# Reading an antibody interface on a NIPSNAP domain

The target is a NIPSNAP domain-containing protein from a Euryarchaeota archaeon, and the binder is an antibody Fv.

Target sequence, possibly one domain of the protein: MDKDRKERRVTLTDAFRMRRSGVNMLYMTSFNVKEGRVREFQTWIKNNEDVMQKSAPRGWTYRGTYGYVLGFGRYGGAQLWECNKYGDFDAWREHSDPGWTRIAEEFDGFLSEQPGESVLLREMGDVKVIEAKKPKK

Starting binder: VH: EVQLVESGAEVKKPGSSVKVSCKASGGTFSTSYISWVRQAPGQGLEWMGRILPKSDTERYAQKFQGRVTITADESTSTAYMELSSLRSEDTAVYYCARMERSGSFFFLDYWGQGTTVTVSS VL: QSALTQPASVSGSLGQSVTISCTGTSSDLFFLGAASWYQQHPGKAPNLMIYDSNRASGVSNRFSGSKSGNTASLTISGLQAEDEADYYCSSNDWIPMLVFGGGTKLTVL

Folding the sequences together gives this model.
Amino acid sequence: MDKDRKERRVTLTDAFRMRRSGVNMLYMTSFNVKEGRVREFQTWIKNNEDVMQKSAPRGWTYRGTYGYVLGFGRYGGAQLWECNKYGDFDAWREHSDPGWTRIAEEFDGFLSEQPGESVLLREMGDVKVIEAKKPKK
Amino acid sequence: EVQLVESGAEVKKPGSSVKVSCKASGGTFSTSYISWVRQAPGQGLEWMGRILPKSDTERYAQKFQGRVTITADESTSTAYMELSSLRSEDTAVYYCARMERSGSFFFLDYWGQGTTVTVSS
Amino acid sequence: QSALTQPASVSGSLGQSVTISCTGTSSDLFFLGAASWYQQHPGKAPNLMIYDSNRASGVSNRFSGSKSGNTASLTISGLQAEDEADYYCSSNDWIPMLVFGGGTKLTVL
């Protein structure tokens, strides 16, 4: 039982069920910013992060926009979002908020011509994801 | 009614460039994306890129980066696609299409009639 | 090669139903099976039929779209001779950038 949780539930089964019903997935988009525009982009991110979360589709949580520090792979930056289920992509696709649309179009304007990449990650420590593992007792 | 009218057929030599125009009428040009799609003889559809004229924001498929330039002229409601360093495999019909949105989902609802570009020596 | 995989051909008899699949090969396709579908007759420009399970204006209710997992499907019921054409699926990422499937030739027997 976790008494530090915001909602403070006395039953451990209910708290465990809430976590198990939500499948934490991390949507990561990787990209490069147009040459010479990285500082402007950083300022734009700072000024628009509140709108990103405030105008985001239902079921989506903004987790940040990051620069690659080590490894200098094919990308200079990444943006991270959290969702719970595949159906949350329907909410994203159907989302028609003017603030959201402005953010998407302005973000696009900073990206270089090189293709980006996106991946969807599932938390490996989720007990429901490893159900093939035989329980002890 | 939205209409997209493309420029006429072209015959080009290898190594040259071609510029195809796409004039839009009957809708809002500046706030709609315009895509370019090509189709080689007997082959499938191949998305080349698109532009949002209002912001001059363009994107290209990786295969065409470095050879394709897409531009737009808001005053004439005309989009352009220029493909450089032409090769025989660039022989194709080139379509422009309006890229409409429903939220964050995009689709090509109106198409030009197609421009045949033939690359031969 | 396309990031969206379609069968090269499908066939059905007049009055039957046929389903054309479109499967993504990468999570870069933001939509996990959300697709638009285009019909193309020989010598003509493509024509929008379906966008994310909605029919385009004027399209017969014999055409329907669905999705499951990373696969979109176009179903054509009550096949008619004029349905013989090439069919393409397409999807976009979040930027957006589009991609087409390789196309499916439908033959009506």

The target's site includes helices bearing R93, the aromatic F89 and W92, and the acidic E105 and D108. It also takes in a loop from L111 to G116 and strand residues such as Y27, T29 and E117.

Every structure and outcome here is computed, not measured. Numbering runs sequentially along each chain, following no antibody scheme. Each mutant is compared with the parent sequence, the best design so far.

## The loops facing the target's helices

Is heavy-chain R50V/G103R likely to hurt the interaction with the target?

Prediction: Yes, it likely does. In the parent sequence, heavy-chain R50 forms a salt bridge with target D108, while G103 grazes target R93, E94 and H95. The mutant cannot be placed reliably on the target. Valine removes a charge and arginine adds bulk where there was none, so either could be responsible. Neither is kept.

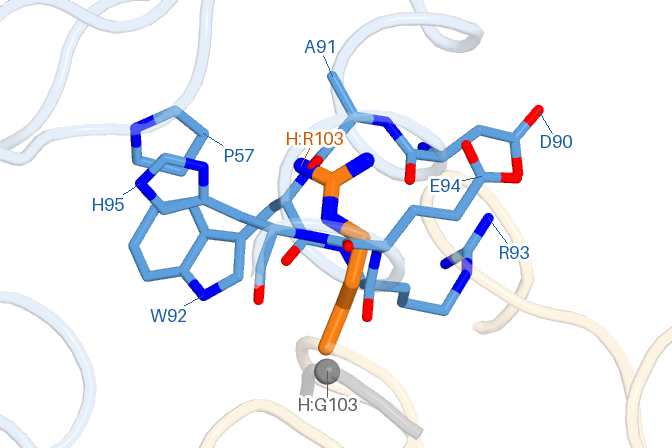
Heavy-chain G103R, overlaid on the parent's pose near target R93, E94 and H95, with the old residue gray, the new one orange and the target's residues blue. Throughout, dashed lines are the polar contacts of just the one model drawn; some don't hold up in repeat predictions, and the text doesn't count them.

What happens to binding when the antibody carries heavy-chain S102Q?

Prediction: Binding probably improves. Serine and the longer glutamine both only brush target R93, so direct contact does not explain the gain. Hydrogen bonds appear elsewhere, from heavy-chain R59 to the backbone of target S112 and from heavy-chain S104 to target W92, suggesting an indirect effect. S102Q is carried forward.

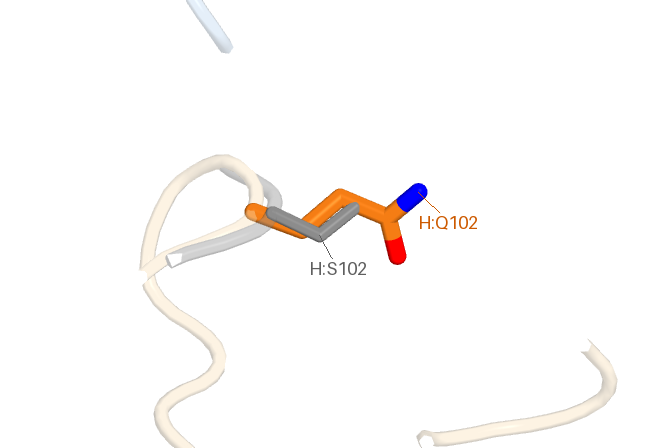
Heavy-chain S102Q, with no target residue near enough to be drawn.

Does light-chain F31L/A34G give the target a stronger partner than the parent sequence?

Prediction: No, a far weaker one. Both original CDR-L1 residues rest against target R93, and the mutant has no dependable binding arrangement. Losing a ring and a methyl group may leave that arginine's long side chain unsupported, though the two effects cannot be separated here. The parent sequence stands.

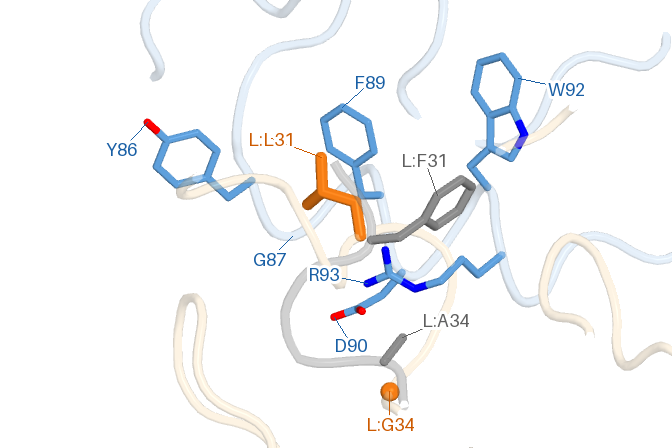
Light-chain F31L/A34G, overlaid on the parent's pose near target F89, D90, W92 and R93.

Does heavy-chain G103K push affinity up or down?

Prediction: Down, by a lot. This CDR-H3 glycine skims target R93 through S96, and with lysine no convincing complex emerges. There may be too little room for a long, charged side chain, or the loop may need glycine's flexibility. Either reading also fits the earlier mutant containing G103R. Glycine stays.

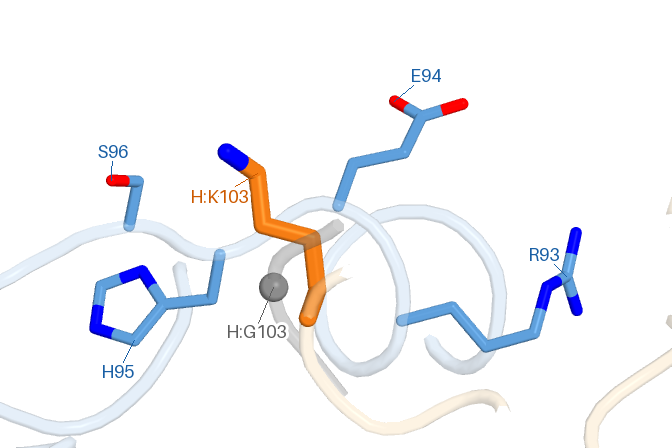
Heavy-chain G103K beside target R93, E94, H95 and S96.

## Across the target's loop, helices and strands

Would we regret ordering heavy-chain E58T/light-chain I95F, as far as binding goes?

Prediction: No, binding should improve. Heavy-chain E58 has no stable contact, whereas T58 hydrogen-bonds to target E113, and removing a negative charge may ease repulsion there. Light-chain I95 touches target L111, while the broader F95 also covers G116 and E117.

Nearby, heavy-chain R59 trades a hydrogen bond to the backbone of target D108 for one to Q114, and heavy-chain Y60 gains a backbone hydrogen bond with target E113. Heavy-chain Q65 shifts from target E113 to Q114, and heavy-chain S104 loses its bond to target W92. Both substitutions are kept, and neither can be credited alone.

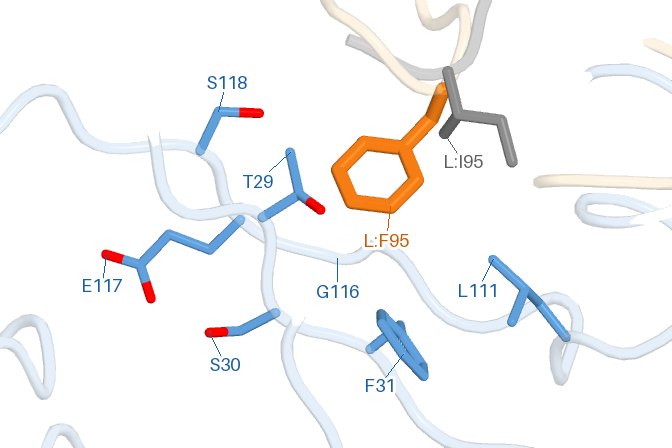
Light-chain I95F among target T29, L111, G116 and E117.

Should we expect light-chain G33Y to harm the interaction?

Prediction: Yes, it probably does harm. The glycine makes no lasting contact, and tyrosine only grazes target D90 and R93. These contacts do not explain the loss, although a large ring might disturb the shape of CDR-L1. The substitution is dropped.

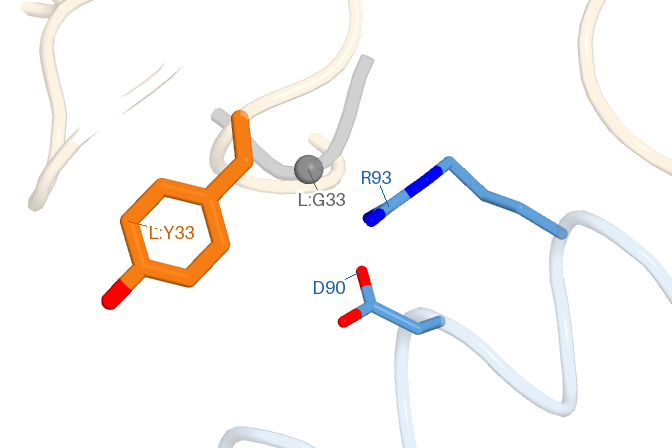
Light-chain G33Y near target D90 and R93.

How does binding respond to heavy-chain R101Q?

Prediction: It probably deteriorates. R101, in CDR-H3, forms a salt bridge with target E105, while neutral glutamine finds no consistent partner. The backbone bond between heavy-chain Y60 and target E113 also disappears. Polarity alone seems a poor substitute for positive charge, and arginine remains.

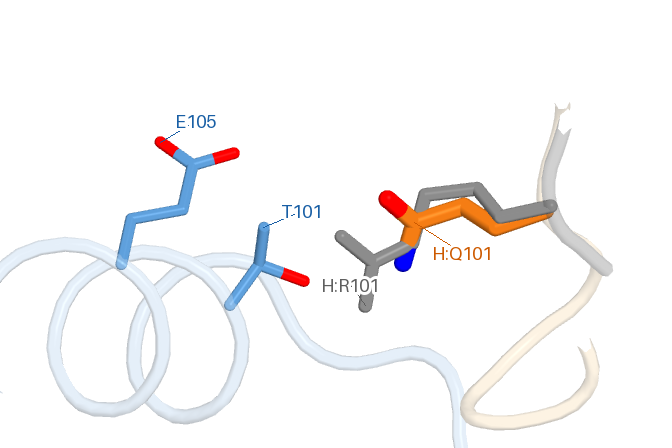
Heavy-chain R101Q near target T101 and E105.

Does light-chain W94V make the antibody a stronger partner?

Prediction: Yes, a stronger one. In the parent sequence, this CDR-L3 tryptophan lies against target Y27, T29 and W92, and valine meets the same residues. The contacts therefore leave the gain unexplained, but a compact hydrophobic side chain may fit with less strain. V94 joins the parent sequence.

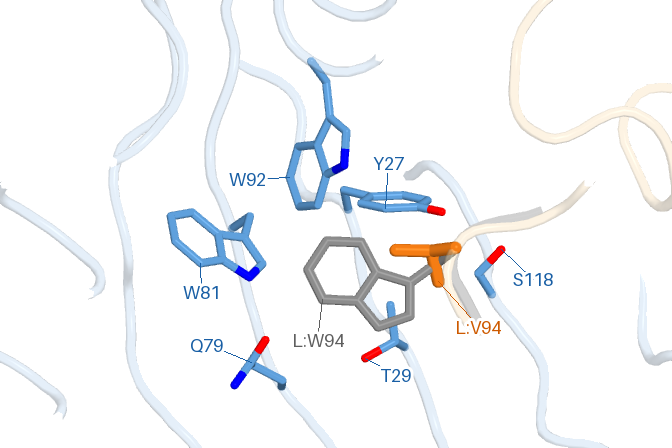
Light-chain W94V among target Y27, T29 and W92.

## Around target D108 and R93

Which way does heavy-chain R59I move affinity?

Prediction: Sharply down. R59, in CDR-H2, forms a salt bridge with target D108, leans on L111 and hydrogen-bonds to the backbone of S112 and Q114. Isoleucine's side chain offers neither charge nor hydrogen bonds, which plausibly explains why the mutant has no reliable placement. R59 is retained.

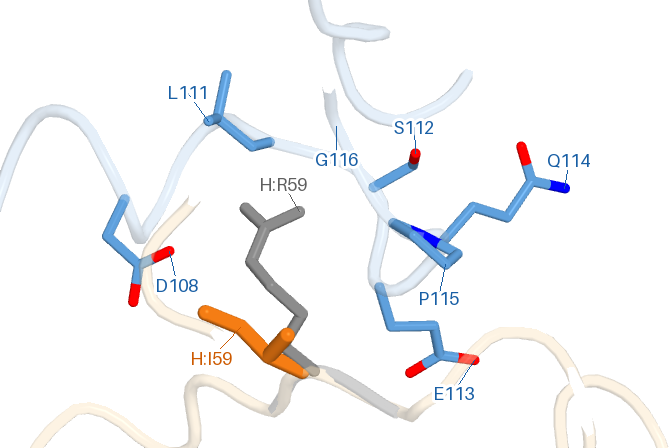
Heavy-chain R59I, overlaid on the parent's pose near target D108, L111, S112 and Q114.

Is light-chain A34G, on its own, an order we would regret?

Prediction: Probably, since binding gets worse. Alanine's methyl group sits against target R93, which glycine hardly reaches. Light-chain D52 gains a salt bridge with that arginine, but heavy-chain T57 loses contact with target G109. The drop is smaller than for light-chain F31L/A34G, hinting that F31 matters too, although the parent sequences differ. Alanine stays.

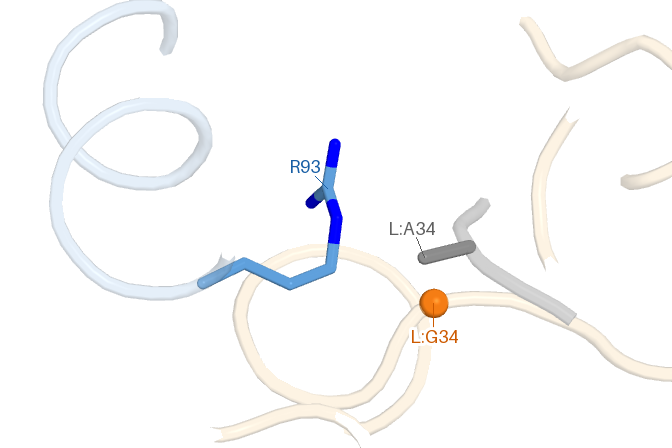
Light-chain A34G beside target R93.

Is the interaction likely to suffer from heavy-chain R50Y?

Prediction: Yes, severely. Uncharged tyrosine cannot reproduce the salt bridge from R50 to target D108, and the mutant's position on the target is uncertain. Together with the earlier mutant containing R50V, this suggests that the position needs its positive charge. The parent sequence is unchanged.

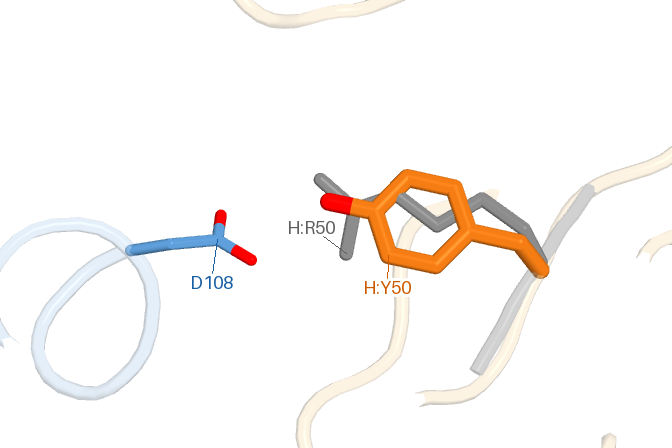
Heavy-chain R50Y, overlaid on the parent's pose beside target D108.

## Around target E105 and Y27

What becomes of binding with heavy-chain Y33P?

Prediction: It probably deteriorates greatly. This CDR-H1 tyrosine only brushes target E105 and D108, and proline holds no steady contact. Heavy-chain L52 comes away from target E105 and heavy-chain R59 loses its bond to target Q114, though heavy-chain T58 gains packing against target E113. Proline restricts the backbone and may distort the neighboring loops. It is not kept.

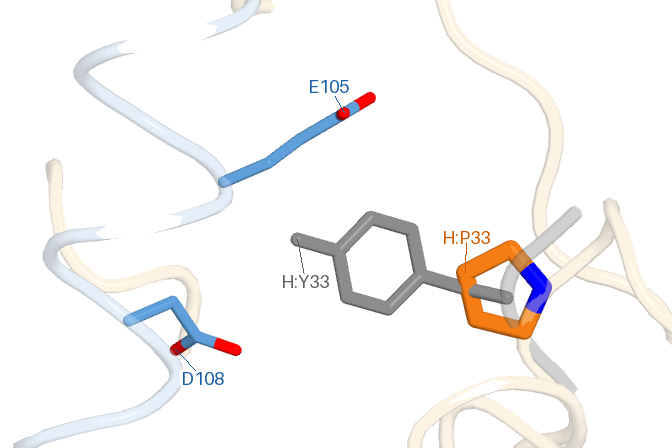
Heavy-chain Y33P near target E105 and D108.

Would the target find a stronger partner in heavy-chain R101L/Q102H?

Prediction: No, a much weaker one. Leucine loses the salt bridge to target E105 and makes no stable contact, while histidine, like glutamine, scarcely meets target R93. Heavy-chain R59 also loses its bond to target Q114. New packing by heavy-chain T58 and S104 and light-chain F95 does not compensate. The lost charge echoes R101Q, but histidine may share the blame. Both substitutions are dropped.

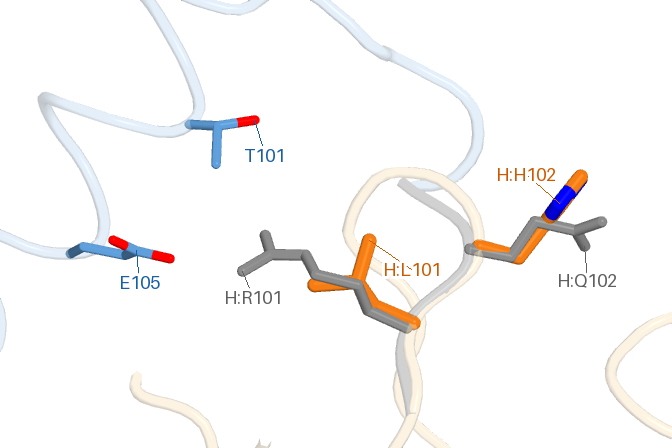
Heavy-chain R101L/Q102H near target T101 and E105.

Does affinity rise or fall with light-chain V94A?

Prediction: It falls. Alanine keeps valine's contact with target Y27 but loses T29 and W92, although heavy-chain S104 now lies against target W92. With tryptophan and alanine both behind valine, an intermediate size seems to suit this surface. Valine remains.

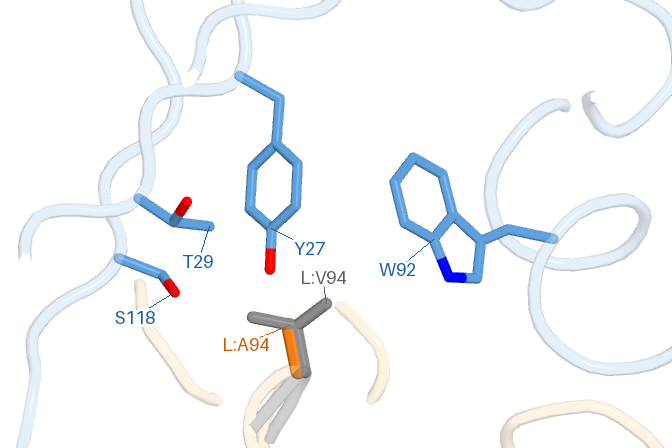
Light-chain V94A among target Y27, T29, W92 and S118.

## The whole interface

The best design carries heavy-chain E58T/S102Q and light-chain W94V/I95F. It is predicted to bind far better than the starting antibody, with moderate confidence in the modelled interface.

Final binder: VH: EVQLVESGAEVKKPGSSVKVSCKASGGTFSTSYISWVRQAPGQGLEWMGRILPKSDTTRYAQKFQGRVTITADESTSTAYMELSSLRSEDTAVYYCARMERQGSFFFLDYWGQGTTVTVSS VL: QSALTQPASVSGSLGQSVTISCTGTSSDLFFLGAASWYQQHPGKAPNLMIYDSNRASGVSNRFSGSKSGNTASLTISGLQAEDEADYYCSSNDVFPMLVFGGGTKLTVL

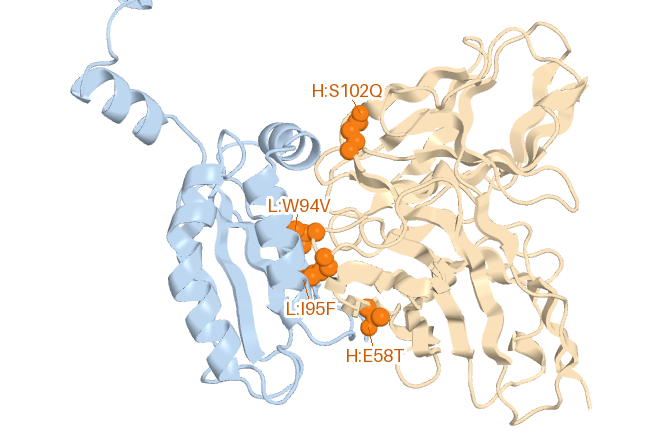
The final complex, with the target pale blue, the binder pale orange and the side chains that differ from the start as orange spheres.

What, then, does this target want? The predictions favor arginines facing its acidic helical residues: heavy-chain R50 and R59 at target D108, and heavy-chain R101 at target E105. Along the target's loop, they favor hydrogen bonds from heavy-chain T58, R59 and the Y60 backbone, with aromatic packing from light-chain F95, though T58 and F95 are supported only as a pair.

They also favor a medium-sized hydrophobic residue, valine, at light-chain 94 against target Y27, T29 and W92. Near target R93, they prefer light-chain F31 and A34, and glutamine over serine at heavy-chain 102.

They argue against neutralizing those arginines, trimming the packing around target R93, putting bulky residues in place of heavy-chain G103 or light-chain G33, and placing proline at heavy-chain 33. Even a residue that hardly touches the target can matter greatly to predicted binding.